A single leucine, ringed by side chains from both helices of a 65-residue minibinder, lay at the heart of the modelled site on an RTX toxin-activating lysine-acyltransferase from Methylobacteriaceae. All structures and effects described here were computed, by comparing predicted interfaces, and none was measured.

Target sequence: MSDHASPHAVPDGSEKTIATVFGEIVWLMSRSSAHRSIPVGDLEHLVMAPILLRQIRVFYDGDQPAAAVLYARVSEAVAARLEAGATTAELSLDDWHSGDTVRVMQVIAPLGGAEIYAHETLAVLGDAPAPH

Starting binder: MTYEELLKELIDFKEAFARFERKFREFAKKGKATEEEYKNFEELREVKDMMVELMEKRLEELKNQ

A model of the two together, with the target as the first chain:
Amino acid sequence: MSDHASPHAVPDGSEKTIATVFGEIVWLMSRSSAHRSIPVGDLEHLVMAPILLRQIRVFYDGDQPAAAVLYARVSEAVAARLEAGATTAELSLDDWHSGDTVRVMQVIAPLGGAEIYAHETLAVLGDAPAPH
Amino acid sequence: MTYEELLKELIDFKEAFARFERKFREFAKKGKATEEEYKNFEELREVKDMMVELMEKRLEELKNQ
Repeated sequence: MSDHASPHAVPDGSEKTIATVFGEIVWLMSRSSAHRSIPVGDLEHLVMAPILLRQIRVFYDGDQPAAAVLYARVSEAVAARLEAGATTAELSLDDWHSGDTVRVMQVIAPLGGAEIYAHETLAVLGDAPAPH
Repeated sequence: MTYEELLKELIDFKEAFARFERKFREFAKKGKATEEEYKNFEELREVKDMMVELMEKRLEELKNQ
């Protein structure tokens, strides 16, 4: 538990500017074979909403970004829409933080290991109280 | 990268940000945007402005080649 393990823990994402976070995420996308062909026009629905909401987790190897996880916090209704095949282009900003159920929306992991980063992110968010 | 390719990237980026701005305005009109979210949106606008400026400068360089 982050509350038990580290009273010294830095709050998630609070020390980085939005500009820094945006730059790191786009740089990771450019190095990822799964993401480098994504048109710039798709950034609107893939990254801007979670960045604005600070619903992101960036992982580092030393000082270099290594991976990023972008997540939504959704209601049961929005979760059902996503399971039924709704795309990120169809989500409003309300939808991205509509409830308490965490959904991983993108994992950008140029060197592989996406499932590990997703699982670590879900573990951290499940150990911490949901923001209210 | 050619002049034409960069021009398309610039247009696409500006349109993507315009779509995001409309989503934010709709969200804010509902009274749901916090002070932090307004600040974060303004920071994203500053990023967009810097990237547009860089792409415009590069377009001018390519025009002079």

That leucine was target L52, part of a hydrophobic surface that included I18, F22, M48 and L93, with the acidic E44 and D94 alongside. The binder's first helix presented a row of phenylalanines and several basic side chains, while its second covered target L52, I18 and F22. Every change below was made in the binder, on the best design so far.

The first candidate, A16G, was predicted to bind much more tightly. The alanine in the first helix had rested against target G41, whereas glycine only grazed G41 and E44. Glycine usually costs helix stability, so the gain suggests that space here was too tight even for a methyl group. The change was carried forward.

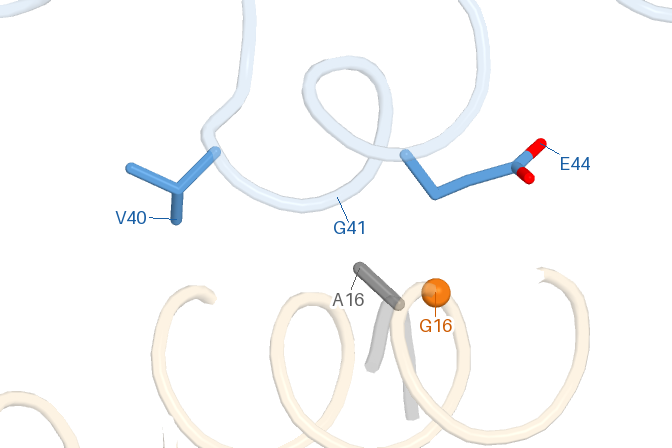
A16G beside target V40, G41 and E44, with the old side chain in gray, the new one in orange and target residues in blue. Dashes in these pictures mark polar contacts in a single prediction; the text follows the consensus of the predictions, so the two can differ.

With R19K/K23S/F41I, predicted binding was much weaker, and no reliable pose emerged. Binder R19 and K23 had each formed a salt bridge with target E44 and a backbone hydrogen bond, to target G41 and L91 respectively, while binder F41 had leaned on target L52. Any of these changes could have been responsible.

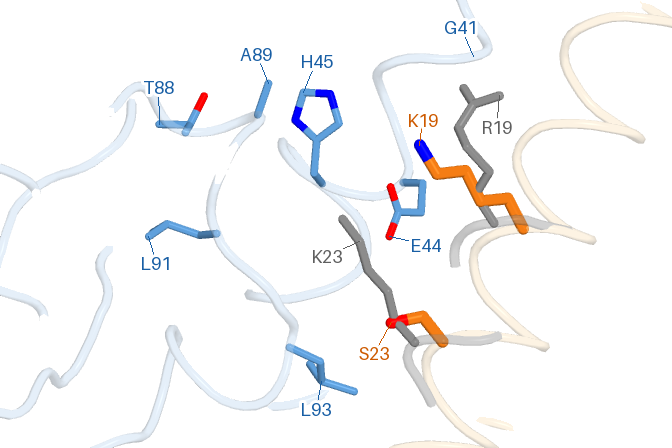
R19K and K23S near target G41, E44 and L91.

K23F was computed to be highly unfavorable, again leaving the binder's placement uncertain. A phenyl ring can neither pair with target E44 nor donate a hydrogen bond to the L91 backbone, so the lysine's charged tip probably mattered.

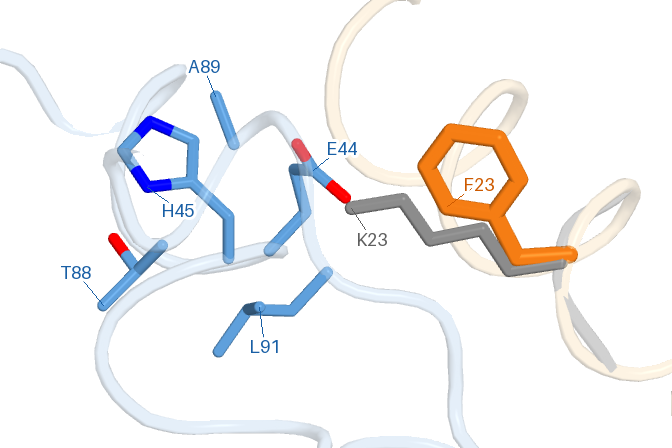
K23F, overlaid on the earlier pose, near target E44 and L91.

F17L was predicted to weaken binding greatly. Leucine still met target M48, as phenylalanine had, and some packing was even added elsewhere. The contacts did not explain the loss, though a broad ring may fit the flexible methionine better.

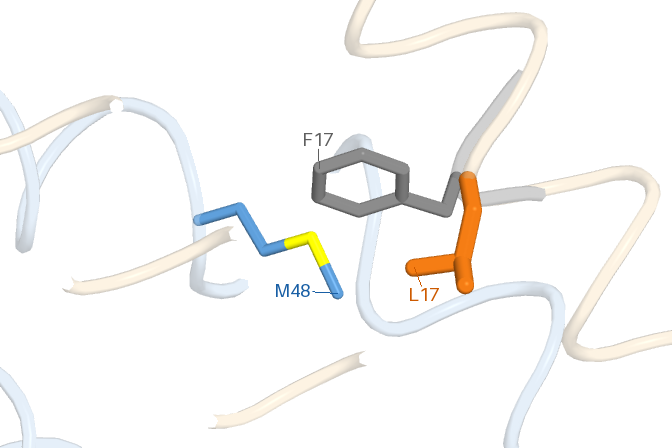
F17L next to target M48.

For E9I/R19Y/F20L/F27Y, predicted binding was sharply reduced, with no dependable model of the complex. Binder E9 had hydrogen-bonded to the target V40 backbone, and R19 had paired with target E44. Binder F20 had covered target M48, A49 and L52, and F27 had lain against target L93, D94 and H97. Too much changed to single out a cause.

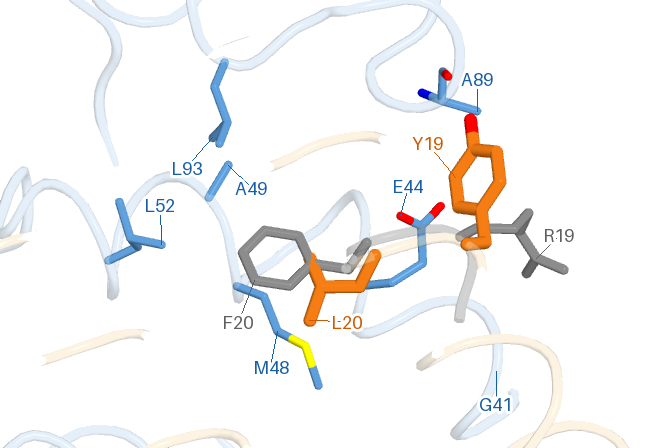
F20L and R19Y, overlaid on the earlier pose, near target E44, M48, A49 and L52.

F13L/E37T/V47I was predicted to strengthen binding greatly. Binder L13 kept the contact with target V40 but not M48, and T37 only brushed target L52, where glutamate had lain against L52 and L53. Binder I47 reached target I18 as well as A19 and F22. Removing a charge beside leucines and enlarging a hydrophobic side chain were both plausible benefits, but neither was isolated. All three changes were kept.

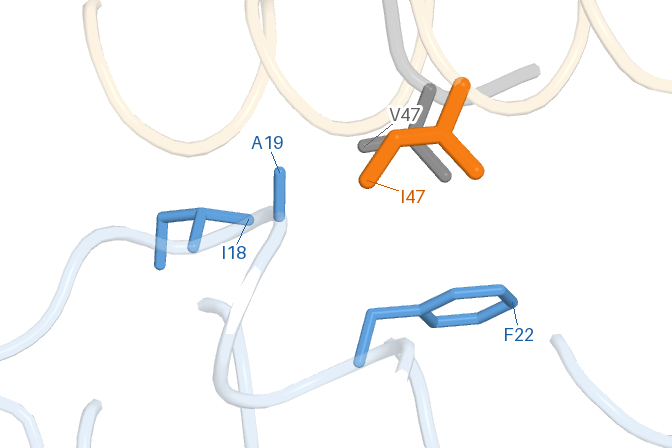
V47I against target I18, A19 and F22.

Predicted binding was reduced by L13Q. Glutamine still touched target V40, and binder K23 gained a hydrogen bond to the target A89 backbone. A polar amide was presumably a poorer partner than leucine for the valine's methyl groups.

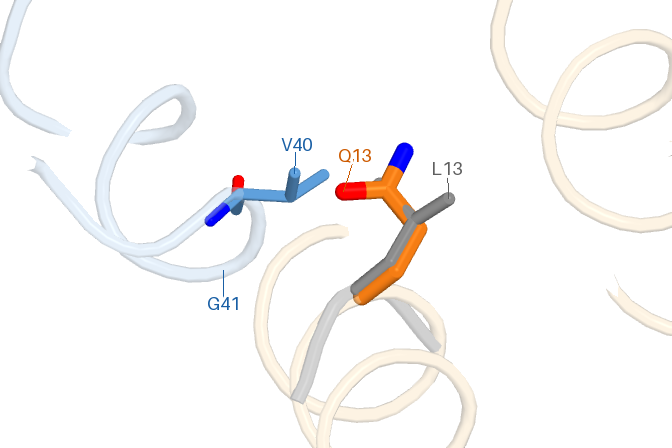
L13Q beside target V40 and G41.

The F27H candidate was predicted to bind far more weakly. Histidine hydrogen-bonded to target D94 and touched L93 and H97, but lost the phenylalanine's contact with L53, while binder F20 lost target L93. The new polar bond apparently could not repay the lost hydrophobic packing.

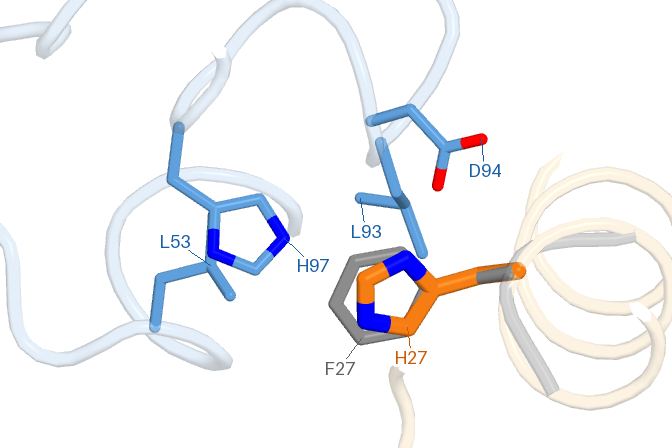
F27H among target L53, L93, D94 and H97.

K32N left predicted binding essentially unchanged. In the loop between the binder's helices, a salt bridge to target D94 became a hydrogen bond, suggesting that a neutral polar partner could serve here. The best design so far kept its lysine.

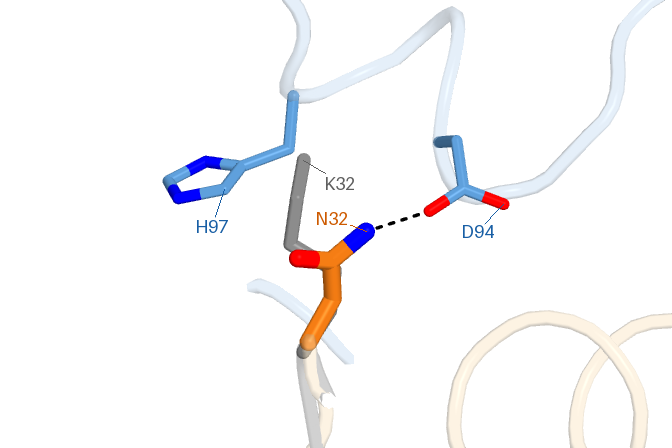
K32N near target D94 and H97.

D12Q/F20Y/K23H/N40D was computed to be very unfavorable and could not be placed with confidence. Binder D12 had only skimmed target G41, but F20 had filled the central hydrophobic patch, K23 had paired with target E44, and N40 had hydrogen-bonded to the target L52 backbone. Aspartate normally cannot donate such a bond, one of several possible causes.

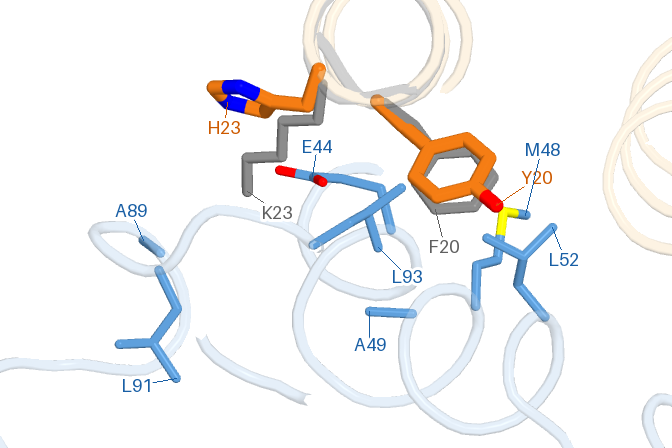
F20Y and K23H, overlaid on the earlier pose, near target E44, M48, L52 and L91.

With R19S, predicted binding was weaker. Serine scarcely reached target E44, and both the salt bridge and the hydrogen bond to the target G41 backbone disappeared. Arginine's length and charge seemed to let it serve both partners.

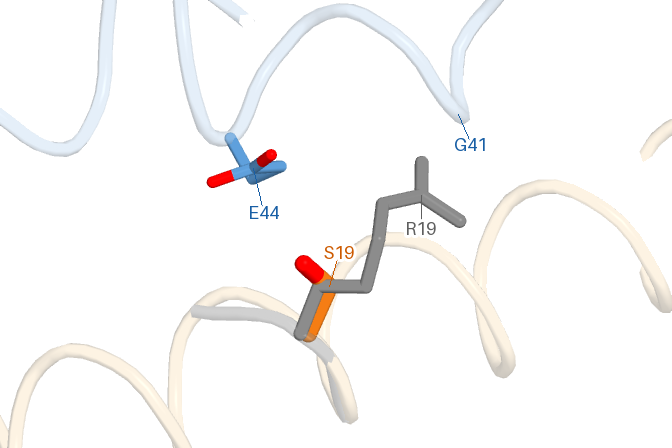
R19S near target G41 and E44.

F20H was predicted to weaken binding severely. Phenylalanine had spanned target E44, M48, A49, L52 and L93, whereas histidine retained only M48. The smaller, more polar ring probably left this largely hydrophobic patch poorly filled.

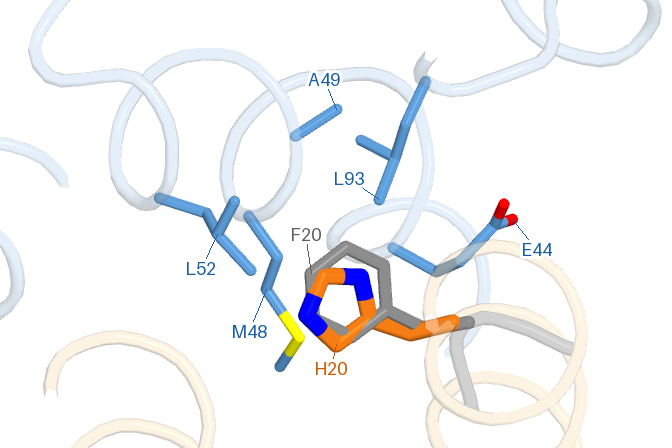
F20H facing target E44, M48, A49, L52 and L93.

Predicted binding was greatly reduced for F20Y/F27I/L44P, which had no trustworthy pose. Two interface rings were altered together with binder L44, which had nestled against target I18, M48 and L52. Proline could have disrupted the second helix, so the result said little about tyrosine itself.

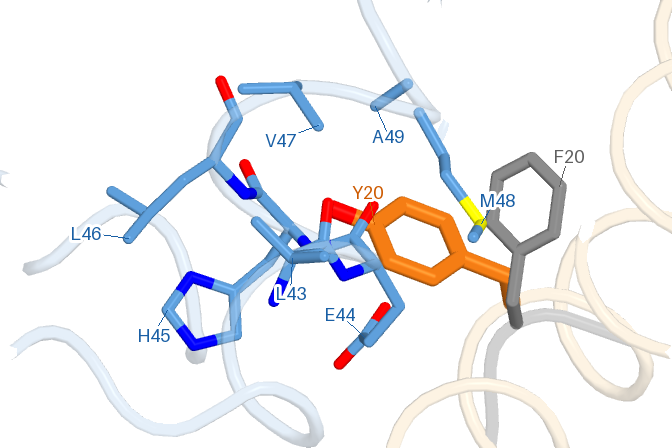
F20Y, overlaid on the earlier pose, near target E44, H45, M48 and A49.

G16Q/R19H/T37W was also predicted to bind much more weakly, with its position unresolved. Binder G16 and T37 had made only glancing contact, with target G41 and E44 and with target L52 respectively. Larger replacements may have crowded those spots, and histidine lacked arginine's reach and dependable charge.

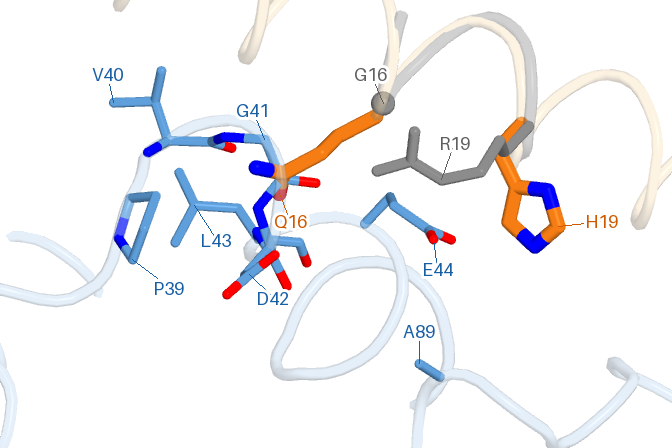
G16Q and R19H, overlaid on the earlier pose, near target V40, G41 and E44.

With E9A/R25K/K30S/E35P, predicted binding was improved. Binder A9 gave up the hydrogen bond to the target V40 backbone, and S30 replaced a salt bridge to target D94 with a hydrogen bond. Binder positions 25 and 35 had no persistent target contact before or after. Proline is often tolerated near the start of a helix, but the contacts offered no clear reason for the gain. The whole set was carried forward.

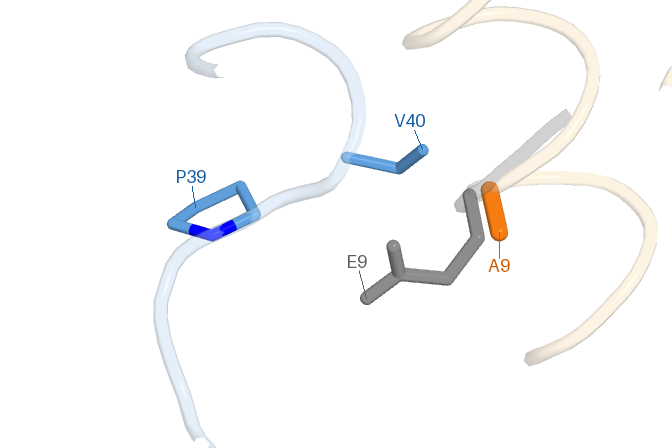
E9A near target P39 and V40.

G16H was computed to be strongly unfavorable. Histidine pressed against target G41 and hydrogen-bonded to its backbone, while binder R19 lost its own bond there. As with alanine, a side chain at this position seemed to obstruct the fit despite making more contact.

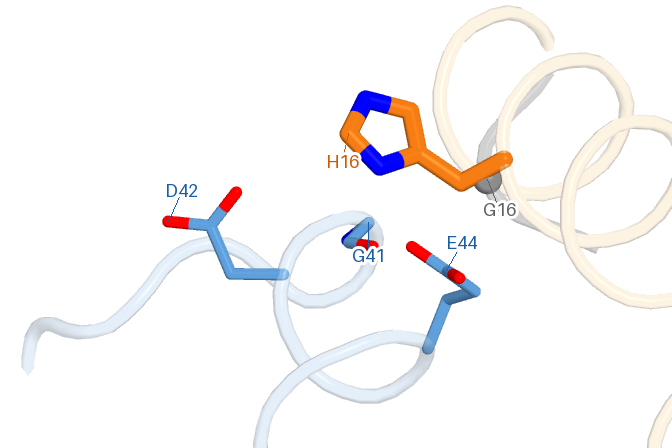
G16H beside target G41, D42 and E44.

R19H/K32R/E43D was predicted to weaken binding. Binder H19 hydrogen-bonded to target E44 but lost the salt bridge and the G41 bond. Binder R32 kept the salt bridge to target D94 and the H97 backbone bond, though not the bond to the D94 backbone, and D43 still touched target I18. The R19S result made position 19 a likely contributor, without settling the matter.

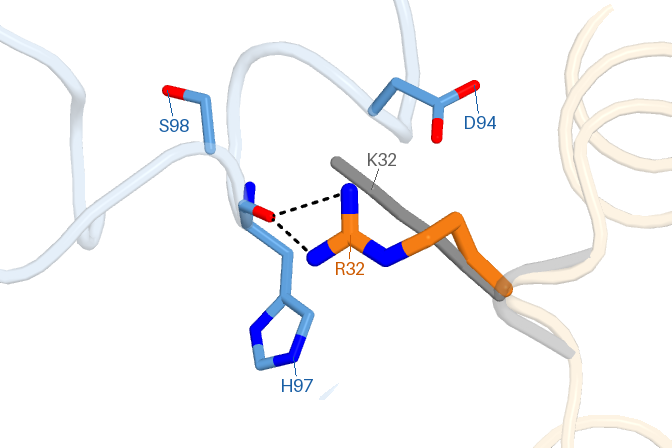
K32R near target D94, H97 and S98.

For A9M/K32E/E36K, predicted binding was far weaker. Binder M9 added packing on target V40, but the other changes turned salt bridges into like-charge pairs, setting binder E32 near target D94 and binder K36 near target R54. Since a neutral residue at 32 had been tolerated, repulsion was a plausible cause, although neither reversal was tried alone.

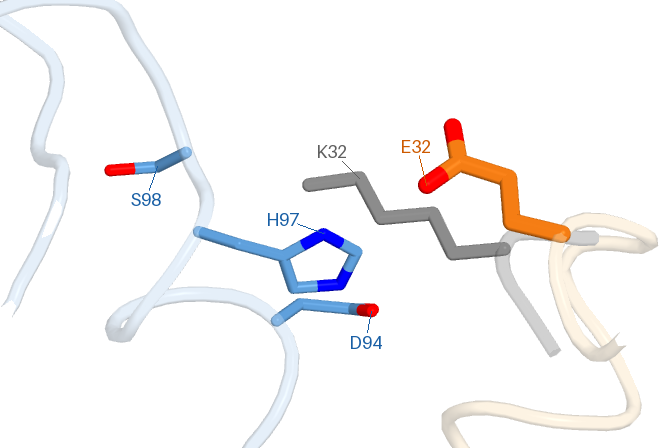
K32E near target D94, H97 and S98.

The best design overall carried E9A/F13L/A16G/R25K/K30S/E35P/E37T/V47I. It had a confidently modelled interface and was predicted to bind much more tightly than the start.

Final binder: MTYEELLKALIDLKEGFARFERKFKEFAKSGKATPETYKNFEELREIKDMMVELMEKRLEELKNQ

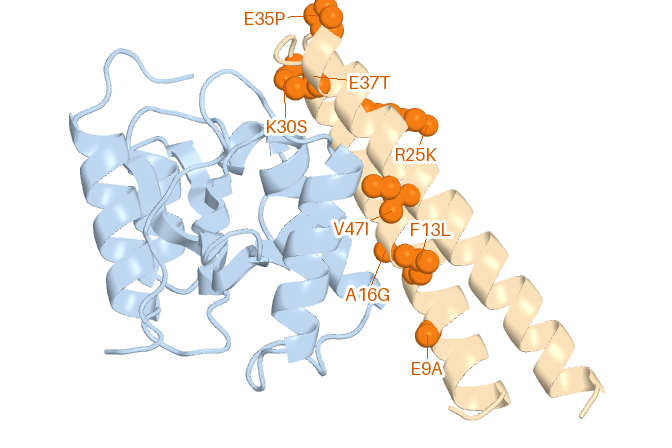
The final complex, with the target in pale blue, the binder in pale orange and side chains that differ from the start as orange spheres.

The predictions favored a hydrophobic center, with phenylalanines at binder positions 17, 20 and 27 covering target M48, A49, L52, L53 and L93. Leucine at 17 and histidine at 20 or 27 were costly. Binder F24, N40, F41 and L44 completed the enclosure of target L52, and I47 and M51 met target F22, though none of these was tested alone. Leucine was preferred to glutamine at binder position 13, against target V40.

Around that center, the predictions favored no side chain at binder position 16, opposite target G41, and long basic residues at 19 and 23 that could reach both target E44 and nearby backbone. Near target D94, lysine or asparagine served at binder position 32. The changes to avoid were bulk at 16, polar replacements in the hydrophobic center, loss of the basic pair and, less certainly, like charges facing target D94 or R54. An added hydrogen bond did not make up for poorer packing or crowding.